The target was a fungal molybdopterin synthase sulfur carrier subunit.

Target sequence: MAGVRPPPGHFVLLYFASAHTCTGRESEFFSAPMTIAELCKRLQLQYPGIGKILQSSTLTINLDYVPDNAASTAIQEGDEIAIIPPVSSG

Starting antibody Fv, numbered sequentially along each chain: VH: EVQLVQSGAEVKKPGASVKVSCKASGYTFSNSFIHWVRQAPGQGLEWIGGILAGSGVAVYRRKFQGRVTMTADTSTSTVYMELSSLRSEDTAVYYCARNEKRGQLPVWGQGTLVTVSS VL: DVQVTQSPSSLSASVGDRVTITCRSSQSHPEGYGRRRFSWYLHKPGKAPQLLIYEGKKRASGVPDRFSGSGSGTDFTLTISSLQPEDFATYYCMQMSLTDSTFGQGTKVEIK

In silico complex, binder last:
Amino acid sequence: MAGVRPPPGHFVLLYFASAHTCTGRESEFFSAPMTIAELCKRLQLQYPGIGKILQSSTLTINLDYVPDNAASTAIQEGDEIAIIPPVSSG
Amino acid sequence: EVQLVQSGAEVKKPGASVKVSCKASGYTFSNSFIHWVRQAPGQGLEWIGGILAGSGVAVYRRKFQGRVTMTADTSTSTVYMELSSLRSEDTAVYYCARNEKRGQLPVWGQGTLVTVSS
Amino acid sequence: DVQVTQSPSSLSASVGDRVTITCRSSQSHPEGYGRRRFSWYLHKPGKAPQLLIYEGKKRASGVPDRFSGSGSGTDFTLTISSLQPEDFATYYCMQMSLTDSTFGQGTKVEIK
């Protein structure tokens, strides 16, 4: 994903595993600011079926895991958000 | 206290593979991203890629795609980096480093020397 | 691929000198974006790298106040206000990203 830089005023969302399969995208830009809760709501409106994936996924902001109880966490311009669905346990 | 302990030095021939381990202690393993970085003699630090330990999702710098595989074993709190089709240019000290909040790498493994020679 | 270019590649200095090292990212970034992902490390032979500065300007735990970072966008600076004997080392900046993390090539600070 070299060169995937969000435009001014935007952040980038990275889709892994089943999130990539569901959306058909590796990444997508969204306008900042937004909360994690607002992002998830928008994704569910845009991508049928992603709600179930999000329920079981871990999210990160700039490589930092977002706790389940942190849905009001603000996403700022230039942030990298990743959707990380569960994979086989090791 | 958070620690990363790497496997010992390796000597390999060109064309072989090497698998370096990085064992974590003192924190919740499954909620961490582990970076891999190397330094060849006389050269600077070079990022190879990293792995989201709990998910097993790995990302690799394009230069290394096709030759590097990163895996995680949550039962032993260990991540692995395997580099194949080794060349003399791959001789380096290999480090793992744990990602901390706000873009920090405060915790590094001790380094693993991999020597590739005929 | 993002490249980060450090300047100078090396320098000679005496204890007590003020030292300034700069890094420039090959990609222009909105203010705040590059800073939030920009860090500085000290590296000595035989040791693991040591974190000095994160988010472009914040000192890591235990780092003396003679180290400071500044900058935004594409240009970042590490300053050592009064060089100490233990500060002779190679310094690296890093721009962190999930998909494209990059170190500068390093600045070797040597005894004059």

All structures and binding outcomes here came from computational prediction rather than measurement.

The first design carried light-chain Ser97Ile, replacing a serine that hydrogen-bonded to target Glu80. What the edit did to predicted binding was leave it about as it was, so the starting Fv remained the current lead. Isoleucine only grazed Glu80, suggesting that the serine's bond was dispensable.

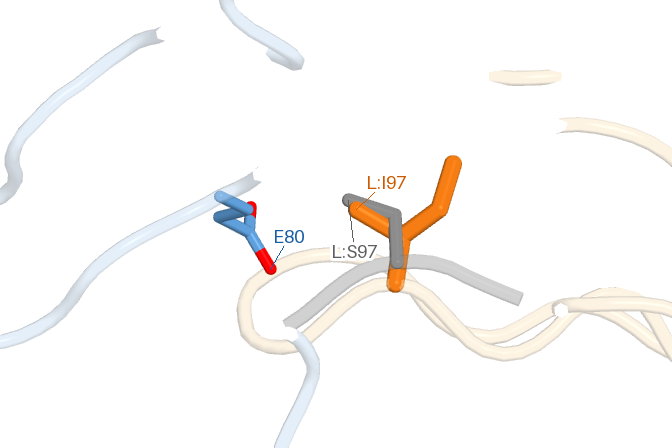
Light-chain Ser97Ile beside target Glu80, with the old side chain gray, the new one orange and the target blue. Throughout, dashed lines are the polar contacts of just the one model drawn; the description keeps to bonds found in a majority of the models.

Next came heavy-chain Ser30Gly/Phe33Pro with light-chain Arg37Asp. On the target, the serine had brushed Tyr65, the phenylalanine had rested against Leu63, and the arginine had salt-bridged Glu80 and hydrogen-bonded to Asn62 and the Gly78 backbone. The verdict was sharply reduced predicted binding. The antibody could not be placed reliably. Putting an acid near target Glu80 and removing a ring from Leu63 were both plausible causes, but neither was tested alone.

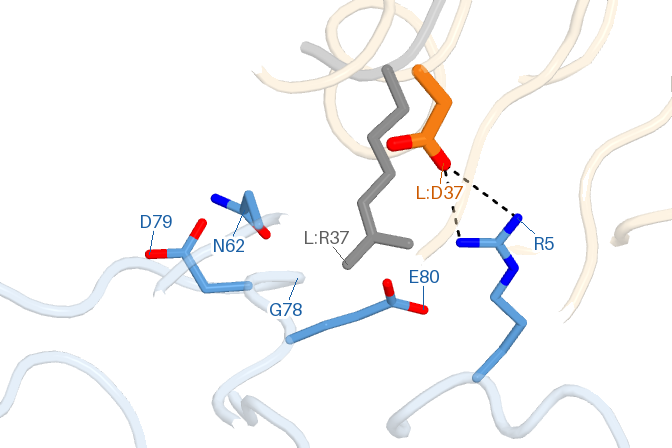
Light-chain Arg37Asp with target Asn62, Gly78, Asp79 and Glu80.

Light-chain Tyr33Arg replaced a ring lying against target Gly78. This variant was essentially no different from the current lead in modelled binding and was dropped. The arginine found no stable partner, and nearby contacts with target Glu77 and Gly78 disappeared. A new salt bridge between light-chain Arg35 and target Asp79 may have compensated.

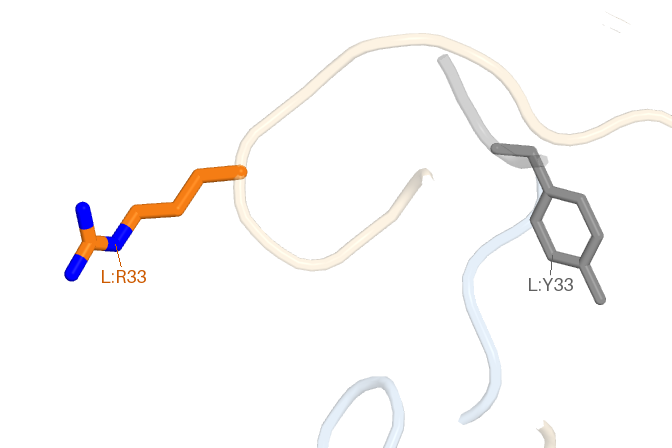
Light-chain Tyr33Arg, with the old binder overlaid on the new pose and no target residue near enough to draw.

Heavy-chain Arg102Asn changed a CDR-H3 residue whose backbone hydrogen-bonded to target Asp64. The variant's predicted engagement with the target remained steady, and the current lead stayed. Asparagine made the same bond, which probably explained the tolerance, since a backbone contact can survive a side-chain swap.

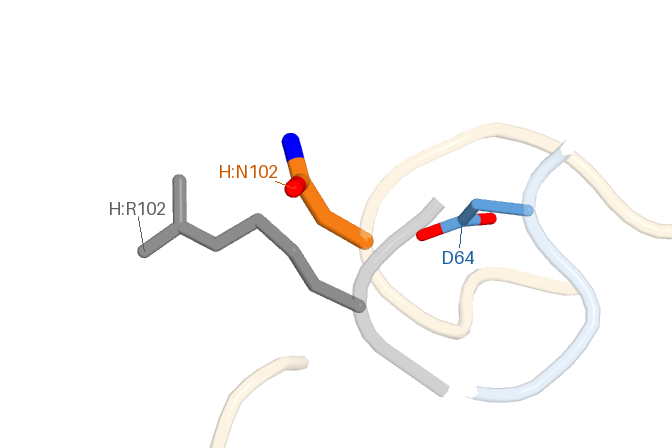
Heavy-chain Arg102Asn beside target Asp64.

Heavy-chain Ser32Arg lengthened a CDR-H1 residue that had scarcely reached target Tyr65. What this did to computed binding was strengthen it, and the design became the current lead. Arginine lay against Tyr65 and heavy-chain Phe33 gained contact with target Ile84, although light-chain Ser28 lost its bond to target Arg5. The added packing may have outweighed that loss in this setting.

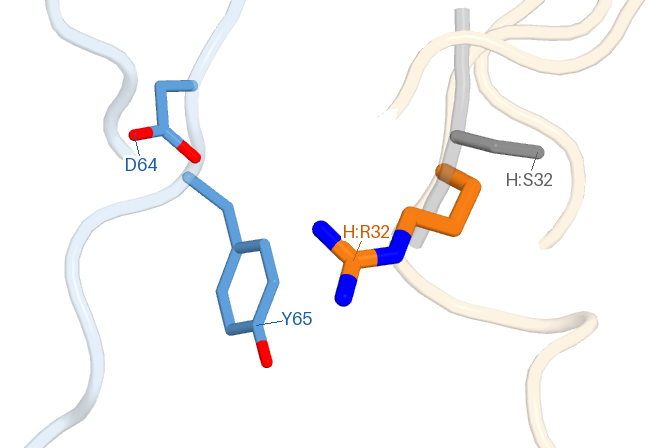
Heavy-chain Ser32Arg with target Asp64 and Tyr65.

On that background, heavy-chain Lys101Arg replaced a lysine in marginal contact with target Asp64. The verdict was unchanged predicted binding, so the edit was left behind. Heavy-chain Arg101 and Arg32 both formed salt bridges to Asp64, but heavy-chain Arg102 lost its backbone bond there, apparently an even trade.

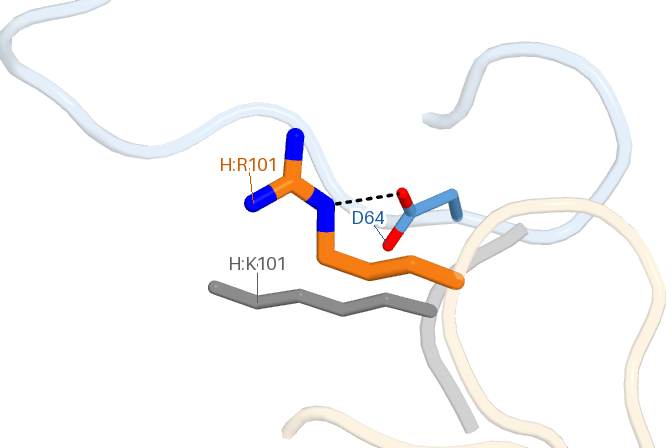
Heavy-chain Lys101Arg beside target Asp64.

Heavy-chain Asn31Gln/Asn99His was then combined with light-chain Met96Arg. Asn31 had leaned on target Tyr65, while Met96 had sat against target Leu63 and Asn99 had skimmed it. This variant was predicted to be a far weaker binder than the current lead. The glutamine lost steady contact, the histidine met target Leu63 and bonded to Asp64, and the arginine bonded to the target's Asn62 backbone. Crowding larger polar groups around a hydrophobic leucine may have cost more than those bonds returned, though no single edit could be blamed.

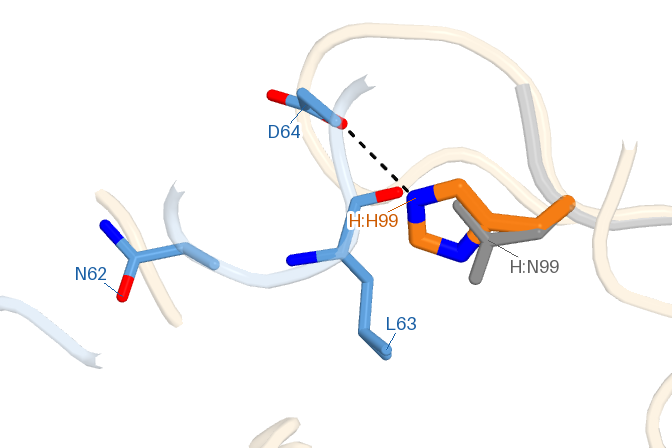
Heavy-chain Asn99His with target Asn62, Leu63 and Asp64.

Heavy-chain Leu52Tyr altered a CDR-H2 residue touching target Thr58 and Ile84. The variant's modelled engagement intensified, making it the current lead, with heavy-chain Arg32 retained. Tyrosine kept the Ile84 contact, reached target Thr60 and Tyr65, and hydrogen-bonded to Thr60. A broad ring with a polar tip likely suited this partly hydrophobic, partly polar surface.

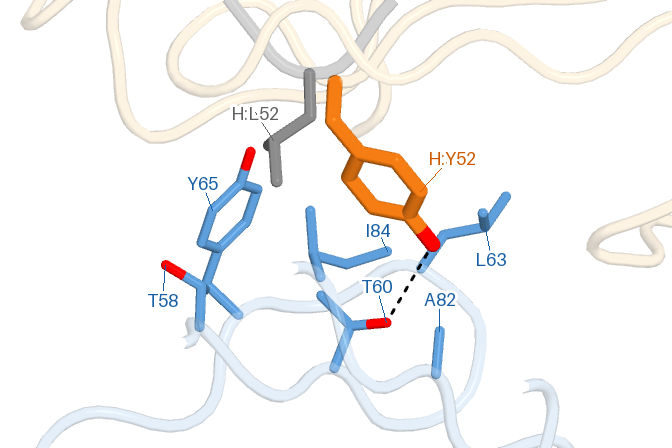
Heavy-chain Leu52Tyr among target Thr58, Thr60, Tyr65 and Ile84.

Heavy-chain Lys101Arg was tried again, with the lysine now resting against target Asp64. What it did to expected binding was leave it much the same, and lysine stayed. Arginine simply took over the contact, so the larger cation seemed to offer nothing extra.

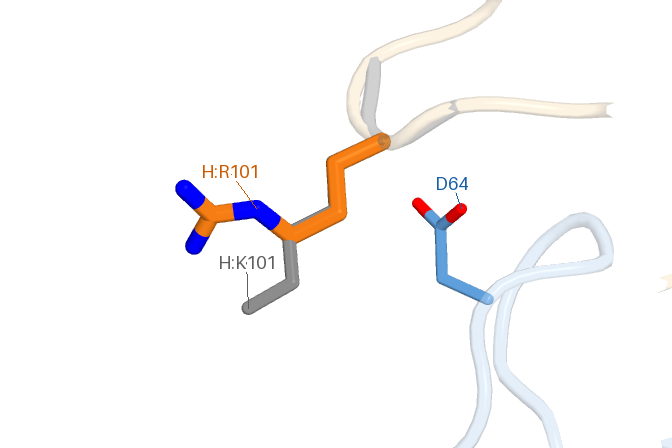
Heavy-chain Lys101Arg next to target Asp64.

Heavy-chain Asn31Met replaced a residue that by now only brushed target Tyr65. The verdict was reduced binding in the prediction. Methionine settled against Tyr65, but heavy-chain Tyr52 lost its hydrogen bond to target Thr60. The new packing may have disturbed a more valuable neighbouring interaction.

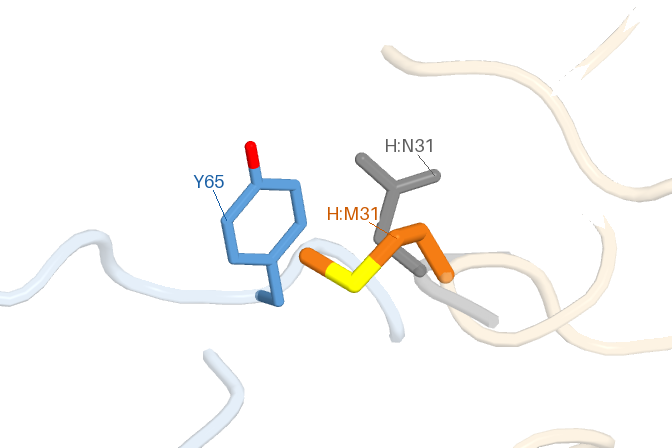
Heavy-chain Asn31Met beside target Tyr65.

Another design joined heavy-chain Asn31Asp/Phe33Arg to light-chain Arg37Tyr. On the target, the asparagine had grazed Tyr65, the phenylalanine had covered Leu63, and the arginine had held Asn62 and Glu80. This variant was computed to be a much weaker binder than the current lead. The pose shifted, and the new arginine hardly reached Leu63. The new tyrosine contacted Asn62 and Leu63 but could not replace the Glu80 salt bridge, while CDR-H2 lost interactions with target Phe16, Thr60 and Ile84. Changing two likely anchors together probably unsettled the interface.

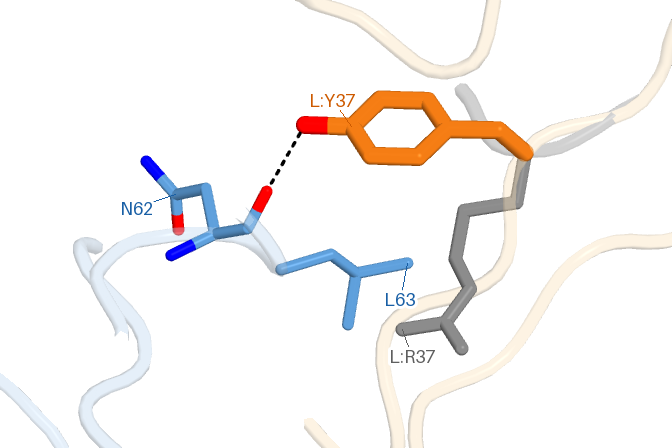
Light-chain Arg37Tyr with target Asn62 and Leu63, the old binder overlaid on the new pose.

Heavy-chain Val59Met enlarged a residue seated against target Phe16. The variant's predicted engagement faded. Methionine still touched Phe16, but heavy-chain Tyr52 gave up target Thr60 and Tyr65 for Thr58, suggesting that the longer side chain changed how CDR-H2 sat.

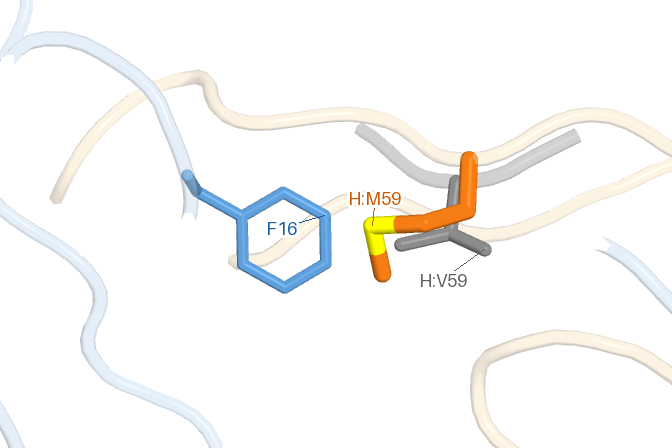
Heavy-chain Val59Met beside target Phe16.

Heavy-chain Ser55Ala removed the hydroxyl from a residue sharing a backbone-to-backbone hydrogen bond with target Val87. What that did to modelled binding was weaken it. The backbone bond survived, yet heavy-chain Tyr52 again lost target Thr60 and Tyr65. Serine may have supported the loop's shape, though its own contacts did not explain the result.

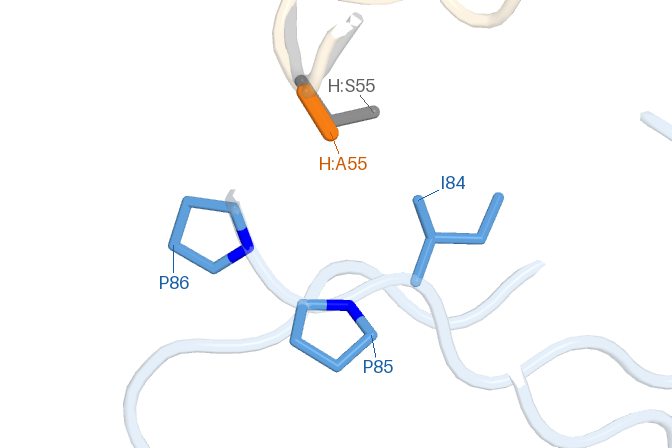
Heavy-chain Ser55Ala with target Ile84, Pro85 and Pro86.

Heavy-chain Tyr52Lys came with light-chain Glu31Asp/Tyr33Pro. The heavy-chain tyrosine had contacted target Thr60, Tyr65 and Ile84, the light-chain tyrosine had met target Gly78 and Asp79, and the glutamate had no regular partner. The verdict was greatly reduced predicted binding. On the target, lysine touched only Thr58, proline lay against Glu77 and Gly78 without tyrosine's hydrogen bond, and aspartate remained unengaged. Losing the heavy-chain ring was a likely contributor, although the other edits could also have mattered.

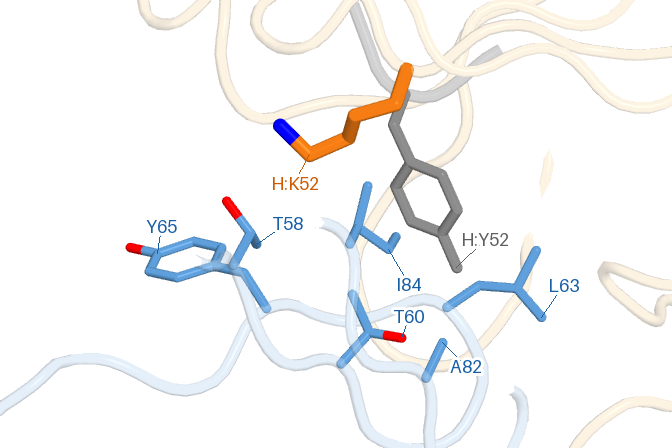
Heavy-chain Tyr52Lys among target Thr58, Thr60, Tyr65 and Ile84.

Heavy-chain Asn99Val/Arg102Tyr was paired with light-chain Thr99Phe. On the target, the asparagine had touched Leu63, the arginine's backbone had bonded to Asp64, and the threonine had skimmed Met1, Val4 and Leu14. This variant was a far weaker predicted binder than the current lead. Valine kept Leu63, tyrosine formed a backbone bond with target Asn62, and phenylalanine pressed against Leu14. However, heavy-chain Tyr52 came away from target Thr60 and Tyr65, perhaps because the added bulk altered the overall fit.

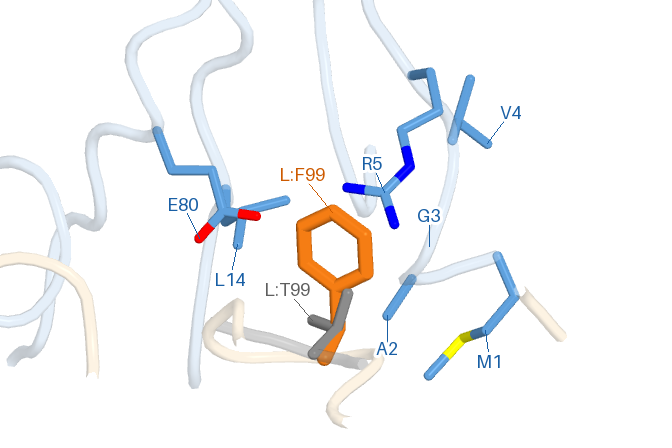
Light-chain Thr99Phe with target Met1, Val4, Leu14 and Glu80.

Heavy-chain Arg32Ser restored the original serine, alongside light-chain Gly32Ser/Arg36Lys. The heavy-chain arginine by then only grazed target Tyr65, the glycine had no lasting contact, and the light-chain arginine salt-bridged target Asp79. The variant's computed engagement intensified, and it became the current lead. Heavy-chain Ser32 bonded to Tyr65 through its backbone, lysine kept the salt bridge, and light-chain Ser32 found no steady partner. Heavy-chain Arg32 may have become redundant once heavy-chain Tyr52 reached Tyr65, but the gain could not be assigned to one edit.

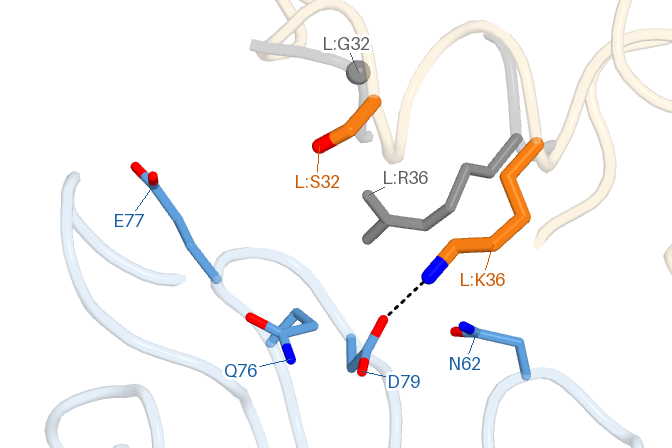
Light-chain Gly32Ser/Arg36Lys with target Asn62, Gln76, Glu77 and Asp79.

That design was the best overall, with a confidently modelled interface and far better predicted binding than the start. Its net edits were heavy-chain Leu52Tyr and light-chain Gly32Ser/Arg36Lys.

Final sequence: VH: EVQLVQSGAEVKKPGASVKVSCKASGYTFSNSFIHWVRQAPGQGLEWIGGIYAGSGVAVYRRKFQGRVTMTADTSTSTVYMELSSLRSEDTAVYYCARNEKRGQLPVWGQGTLVTVSS VL: DVQVTQSPSSLSASVGDRVTITCRSSQSHPESYGRKRFSWYLHKPGKAPQLLIYEGKKRASGVPDRFSGSGSGTDFTLTISSLQPEDFATYYCMQMSLTDSTFGQGTKVEIK

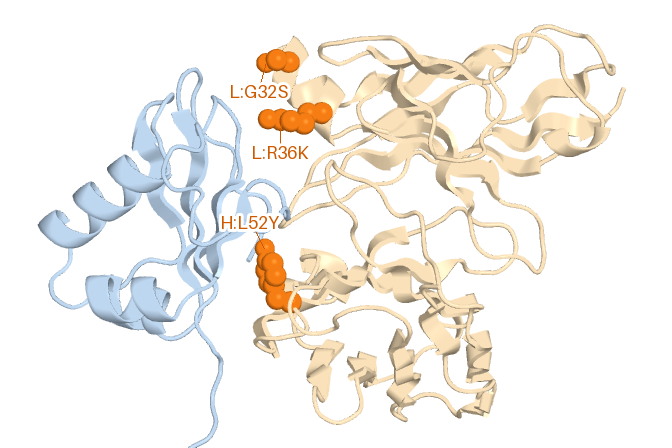
The final complex, with the target pale blue, the binder pale orange and side chains differing from the start as orange spheres.

For this target, the predictions favored hydrophobic cover over Phe16, Leu63 and Ile84, supplied by heavy-chain Phe33, Tyr52, Val57 and Val59 and light-chain Met96 and Leu98. The clearest preference was tyrosine at heavy-chain 52, spanning target Tyr65 and Ile84 while bonding to Thr60. Around it, they favored heavy-chain Asn31, Ser55 and the compact Val59, since a single edit at each cost that bond and lowered predicted binding.

They also favored positive side chains facing the target's acids: light-chain Arg37 at Glu80, and lysine or arginine at light-chain 36 for Asp79 and at heavy-chain 101 for Asp64. Light-chain 33 and 97 and heavy-chain 102 each tolerated a lone substitution.

The changes to avoid, on evidence from combined edits only, were replacing heavy-chain Phe33 and light-chain Arg37, or putting bulky polar groups beside target Leu63. Above all, the predictions favored keeping heavy-chain Tyr52 seated over gaining contacts elsewhere.